Scientist: The starting design is a nanobody against ferrous iron transport protein A.

Target: MKVGENVSDGFVMELCGNRAAWQIELDGVESIDLEVVGNRIESAGYEVGIRNRLCWTFTGPCDLTLYPSGKLLVKTEDKDLAAEVAKKHVTEWAC

Nanobody: EVQLVESGGGVVQPGGSLRLSCVASRIAASGAWMAWYRQTPGNQRDWLATILSNGNTFYADSVKGRFTVSRDNAKNTVYLQMNSLRPEDTALYYCRDYKNDYWGQGTLVTVSS

Here is the predicted structure of the unmutated complex.
């Protein structure tokens, strides 16, 4: 079941049904450089977990998974926190 | 075990300011992901602000520009500076340690005219 959607600022945010997680999909982005974007996320204050060609994972106030498409999975039950992470992703990390 | 103690709450008029403190024990606040939440009666706790281990900060839209989270590593303390307070800010304020998922007991802020 979809819970919440935000189409402003170049992304769509959807709650993943059976987990407290938000899927952030970037508007108009087909792919990103995992190393460049992943390093920016690490520099923002997250700890990197798994790092491979399929995804990078991060631990922090919410756990993150970054995909080559630029999609970001944000594990938190706090919708407002997820929205702020999504804004950072669009404006600072994935750009 | 980790213990978080909030202080600095009180009664203030609209437009006023307060600084809340959260003293951490048995963890280094400098290495932690710390946050402030608030709760009104009958509602769930609302996220307000987070400070990451490197000092970067995030804010909910409702408090952006009015609230500032900061950390004093020497005192193992995280602060919430609250300016331009409104009656809607009346709540019990909590700090949280994300890494260990611990919460403080809360400090009450009342904003009334």
């Amino acid at each position: 079941m979809k819970v919440g959607e935000n189409v402003s600022d170049g992304f769509v945010m959807e709650l993943c049904g059976n987990r407290a997680a938000w899927q952030i999909e970037l508007d108009g982005v087909e792919s990103i450089d995992l190393e460049v974007v992943g390093n920016r996320i690490e520099s923002a204050g997250y700890e990197v977990g798994i790092r491979n060609r399929l995804c990078w994972t991060f631990t922090g106030p919410c756990d993150l998974t970054l995909y080559p498409s630029g999609k970001l999975l944000v594990k938190t039950e706090d919708k407002d926190l997820a929205a702020e992470v999504a804004k950072k992703h669009v404006t600072e990390w994935a750009c | 075990e980790v213990q978080l103690v909030e202080s600095g709450g009180g009664v203030v008029q609209p437009g006023g300011s307060l600084r809340l403190s959260c003293v951490a024990s048995r963890i280094a606040a400098s290495g932690a992901w710390m946050a402030w939440y608030r709760q009104t009666p009958g509602n769930q706790r609302d996220w307000l602000a987070t400070i990451l281990s490197n000092g970067n900060t995030f804010y909910a839209d409702s408090v952006k520009g009015r609230f500032t989270v900061s950390r004093d590593n020497a005192k193992n303390t995280v602060y919430l500076q609250m300016n331009s307070l409104r009656p809607e800010d009346t709540a019990l304020y909590y700090c949280r340690d994300y890494k260990n998922d611990y919460w403080g007991q809360g400090t009450l802020v009342t904003v009334s005219s």

How does it sit?

Colleague: Every structure and outcome here is a model's prediction, not a measurement. Numbering is sequential along each chain, without antibody conventions. Binder W33, T50, L52 and Y98 surround target P61, while binder N54 and N56 hydrogen-bond to the target backbone at S43 and A44. Binder Y37, W47 and F58 cover the target's D78–K88 stretch, and binder D61, K64 and K99 form salt bridges with target K87, E84 and E47, respectively.

Scientist: Binder A28, in CDR1, makes no steady contact. Does the A28I mutant bind more tightly or more loosely?

Colleague: More tightly, by prediction, so it becomes the current lead. Isoleucine makes no steady contact either, leaving the gain unexplained.

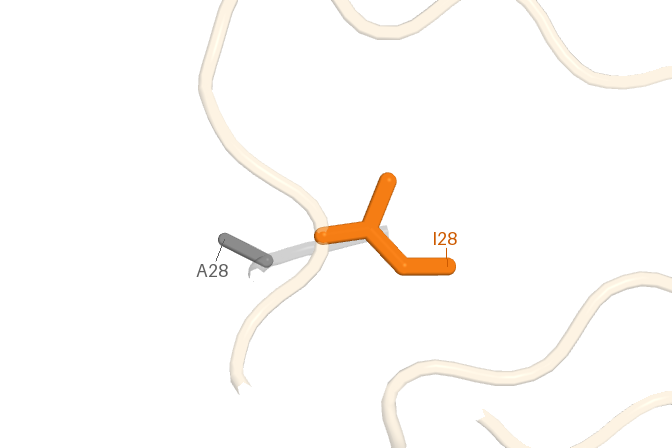
A28I, with no target residue near enough to draw; close-ups show old side chains gray, new ones orange and target residues blue. Only one of the repeated predictions is pictured each time, with dashes for its possible hydrogen bonds; only those that persist from model to model count as bonds in the text.

Scientist: Binder L52, in CDR2, rests against target G45 and P61. Which way does L52V push binding?

Colleague: Sharply downward in the prediction, with no reliable placement on the target. Valine is probably too short to fill leucine's space.

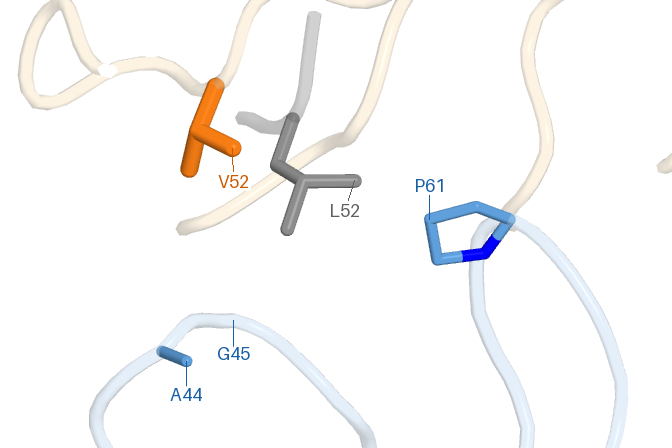
L52V beside target A44, G45 and P61.

Scientist: Binder T50 touches target P61, and binder R96, in CDR3, grazes target D78. Does T50Y with R96L help?

Colleague: No, predicted binding is far worse, and the docking is uncertain. Tyrosine may crowd P61, or losing arginine's charge may hurt; the pair can't be separated.

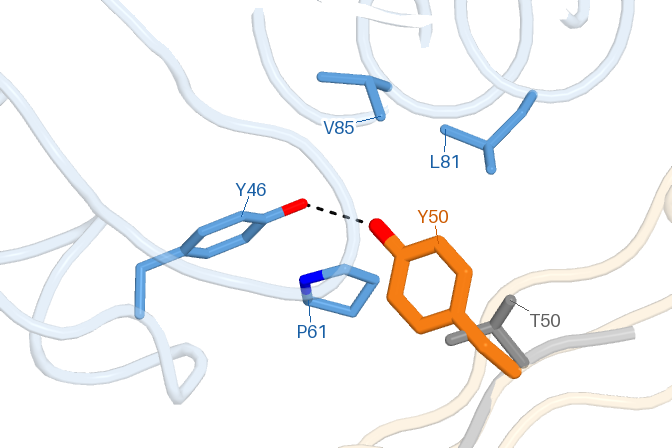
T50Y amid target Y46, P61, L81 and V85.

Scientist: Binder Y98, in CDR3, lies against target P61. Y98R: keep or toss?

Colleague: Toss; modelled binding worsens. Arginine still touches P61 and adds a salt bridge to target D63. Binder W47 gains a backbone hydrogen bond to target D78, but binder Y37 loses its hold there. An aromatic ring may suit proline better.

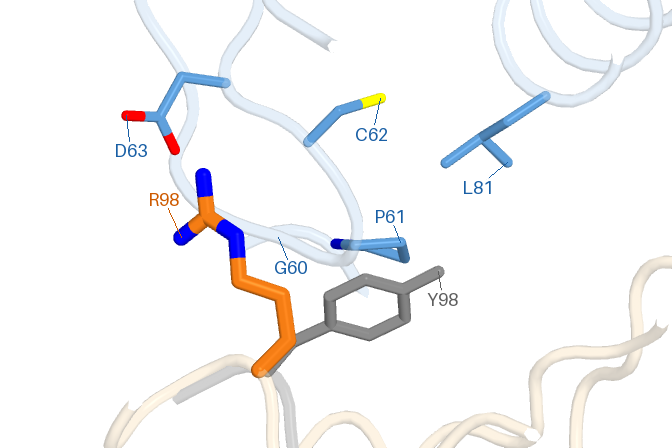
Y98R near target G60, P61 and D63.

Scientist: Binder S30 and S53, in CDR1 and CDR2, lack steady contacts. What is the net effect of S30G with S53I?

Colleague: A predicted gain, and both join the current lead. Neither new residue steadily touches the target, so contacts explain nothing and neither gets sole credit.

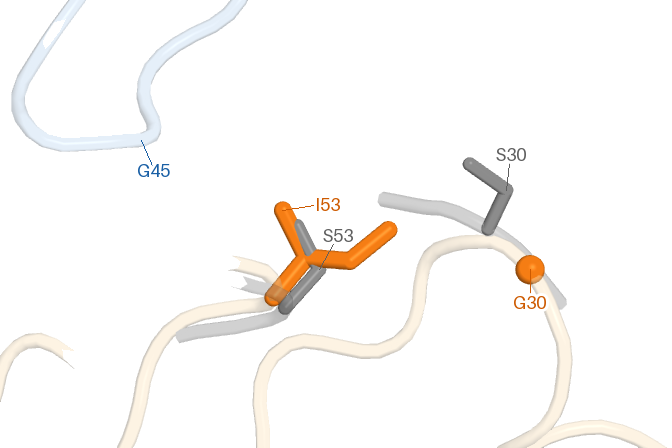
S53I and S30G, with target G45.

Scientist: Binder Y59 only brushes target E84. Is Y59R tighter or looser than the current lead?

Colleague: Neither; it is expected to bind about as well, so tyrosine stays. Arginine also just brushes E84, forming no salt bridge, and binder L52 loses contact with target P61.

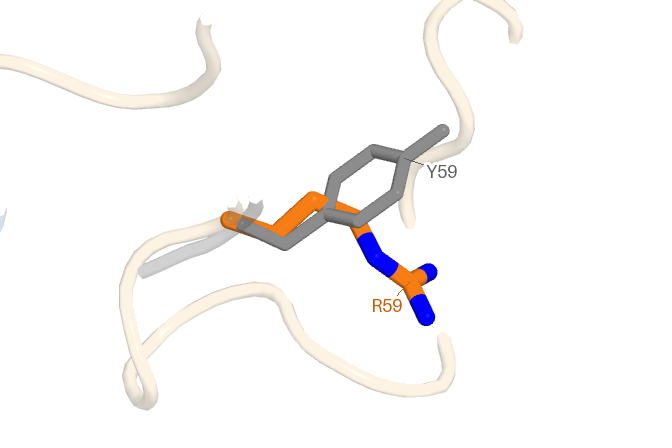
Y59R, with no target residue within drawing range.

Scientist: Binder G31 has no steady contact, while binder F58 lies across target E84, V85 and K88. Where do G31L and F58L together send binding?

Colleague: Upward, by prediction, and both enter the current lead. L31 has no steady contact and L58 keeps only K88. Binder I53 now meets target G45, while binder K99 loses its bridge to target E47. The contacts don't reveal which change helps.

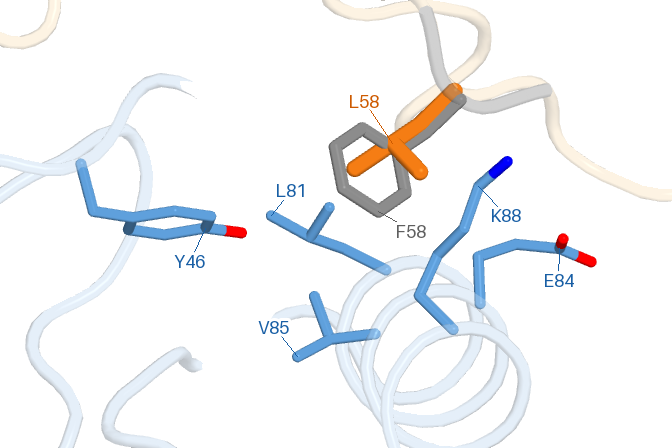
F58L facing target E84, V85 and K88.

Scientist: Binder T50 and Y98 both touch target P61. Does T50E with Y98I improve things?

Colleague: No, computed binding falls steeply, and no dependable pose emerges. Burying a charge beside proline could be costly, as could removing the ring.

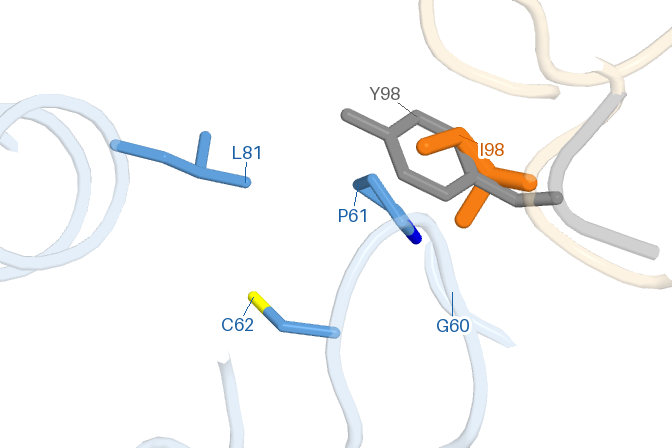
Y98I overlaid on the earlier design's pose, near target G60, P61 and L81.

Scientist: Binder L58 leans on target K88. Keep or toss L58P?

Colleague: Toss; predicted binding is much worse. Proline merely skims target E84, and binder L52 loses target Y46. With no backbone NH, proline may distort the strand leaving CDR2.

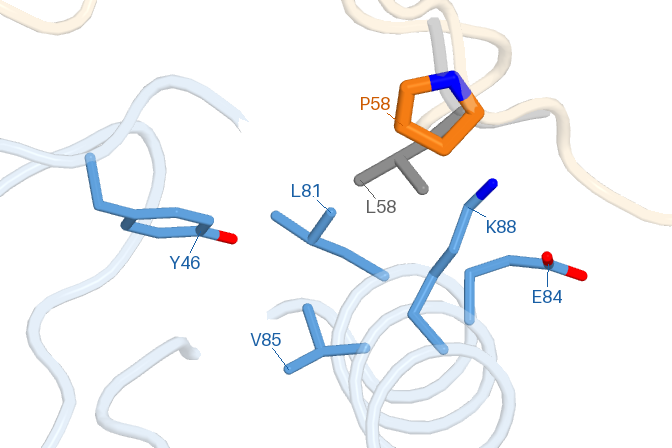
L58P opposite target Y46, E84 and K88.

Scientist: Binder L52 now nestles against target G45, Y46 and P61. What is the net effect of L52T?

Colleague: A predicted loss. Threonine trades that packing for a hydrogen bond to target A44's backbone, while binder N56 and L58 pick up packing against target A44 and E84. These may soften the loss compared with valine, but leucine's reach seems more valuable.

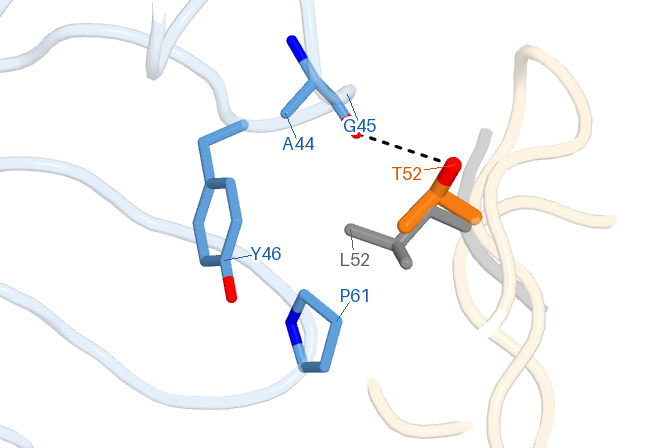
L52T among target A44, G45, Y46 and P61.

Scientist: Binder L58 touches target K88, and binder Y98 touches target P61. Is L58F with Y98R tighter or looser?

Colleague: Looser, the model says. Phenylalanine regains target E84 and V85, arginine bridges to target D63, and binder K99 recovers its salt bridge. However, binder Y37 and I53 lose their packing on target D78 and G45. Y98R is unfavorable alone, so it may account for this.

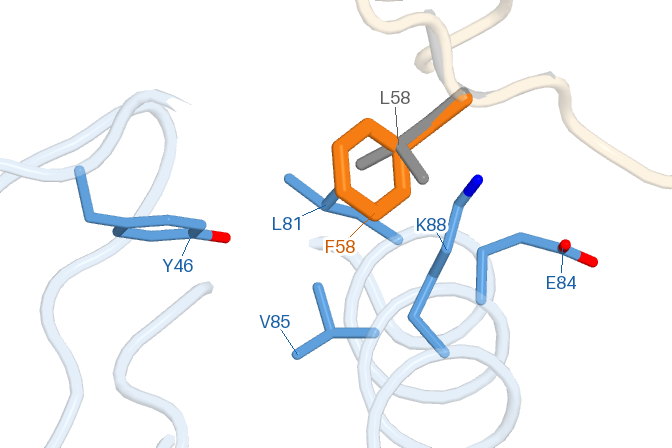
L58F alongside target E84, V85 and K88.

Scientist: Binder N54 hydrogen-bonds to target S43's backbone and touches target G45. Which way does N54E move binding?

Colleague: Predicted binding stays about level, so asparagine remains. Glutamate keeps G45 but drops the hydrogen bond, which appears dispensable. Binder N56 gains packing on target A44, and binder I53 loses G45.

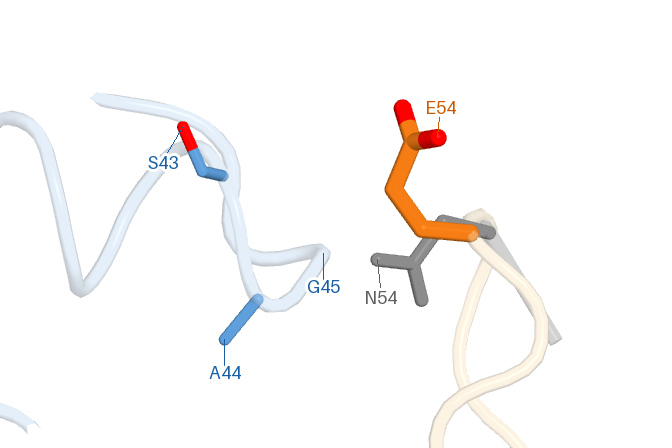
N54E beside target S43, A44 and G45.

Scientist: Does L58N, replacing the binder leucine against target K88, improve binding?

Colleague: No, it is predicted to bind worse. Asparagine hardly reaches K88. Lysine's hydrocarbon stem probably prefers a nonpolar neighbor.

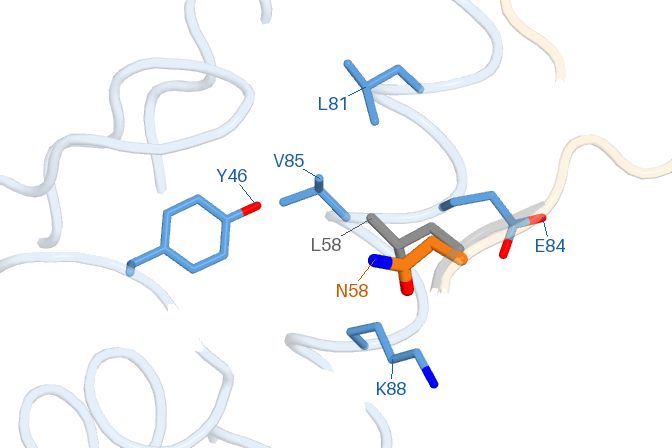
L58N near target E84, V85 and K88.

Scientist: Take those binder residues on target K88 and P61 again. L58F with Y98F: keep or toss?

Colleague: Toss; expected binding declines. F58 spans target E84, V85 and K88, and F98 retains P61, so contacts don't explain it. Leucine may fit better, or tyrosine's hydroxyl may matter.

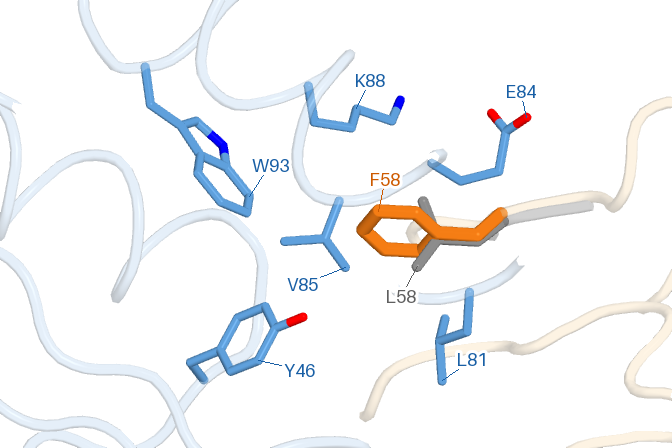
L58F with target E84, V85, K88 and W93.

Scientist: Binder L52 contacts target G45, Y46 and P61, and binder N54 contacts target S43 and G45. What is the net effect of L52V with N54S?

Colleague: A large predicted loss. Valine misses Y46, serine holds nothing steadily, and binder I53 loses G45. L52V alone is very damaging, making it the likelier cause.

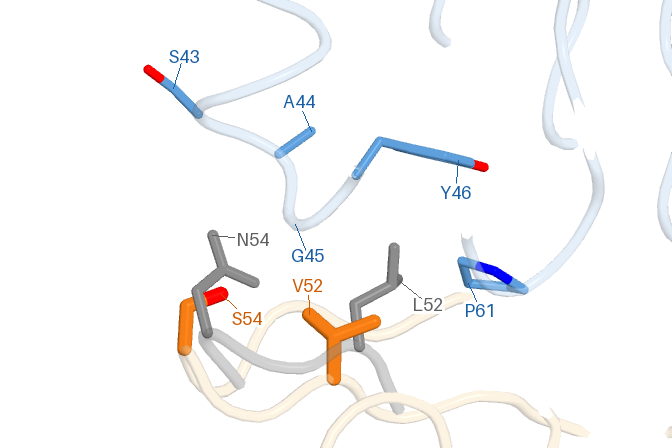
L52V and N54S near target S43, G45, Y46 and P61.

Scientist: Binder I53 touches target G45, and binder N56 hydrogen-bonds to target A44's backbone. Is I53D with N56Y tighter or looser?

Colleague: Neither, by prediction, so the current lead stands. Aspartate scarcely touches G45, while tyrosine lies against target A44, K88, E92 and W93, hydrogen-bonding to the latter two. Binder L58 and Y59 also engage target E84. The changes may cancel, or both may matter little.

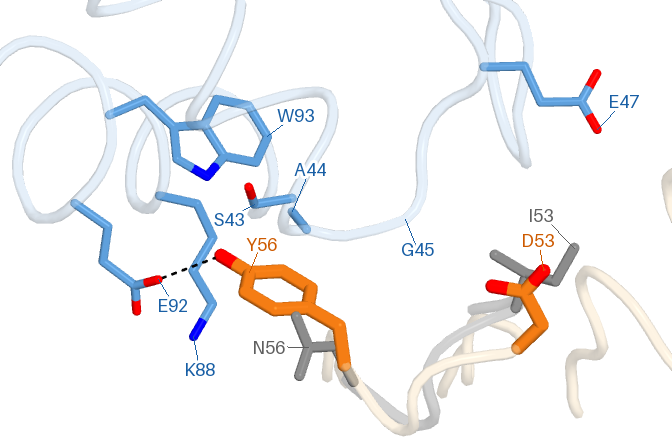
N56Y and I53D with target A44, G45, K88, E92 and W93.

Scientist: Where does N54F, at the binder residue contacting target S43 and G45, push binding?

Colleague: Essentially nowhere in the prediction, so it isn't adopted. The ring rests against both without the hydrogen bond. Binder N56, L58 and K99 add contacts with target A44, E84 and E47. As glutamate also suggests, this position seems tolerant.

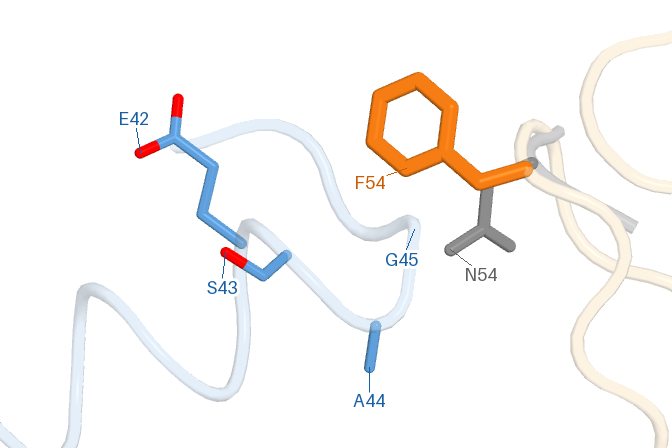
N54F near target S43, A44 and G45.

Scientist: Which design is best overall?

Colleague: The one carrying A28I, S30G, G31L, S53I and F58L. It is predicted to bind far better than the start, with a confidently modelled interface.

Its sequence: EVQLVESGGGVVQPGGSLRLSCVASRIIAGLAWMAWYRQTPGNQRDWLATILINGNTLYADSVKGRFTVSRDNAKNTVYLQMNSLRPEDTALYYCRDYKNDYWGQGTLVTVSS

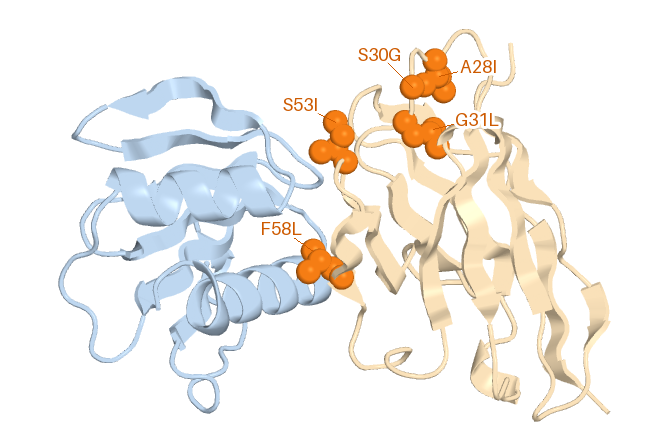
The final complex, with the target pale blue, the binder pale orange and side chains differing from the start as orange spheres.

Scientist: What does this target want from a binder?

Colleague: The predictions favor a snug, uncharged surround for target P61: leucine at binder 52, tyrosine at 98 and probably small threonine at 50, though 50 never changes alone. Binder W33 completes that patch, with Y37 and W47 at target D78 and salt bridges from D61 and K64, all untested.

At binder 58, they favor a nonpolar side chain against target K88, with leucine present in the best combination. Binder 54 accepts glutamate or phenylalanine, and 59 accepts arginine. The CDR1 changes and I53 accompany gains that contacts leave largely unexplained.

They advise against short side chains at binder 52, proline or asparagine at 58, and arginine at 98. Extra contacts or salt bridges alone don't guarantee better predicted binding.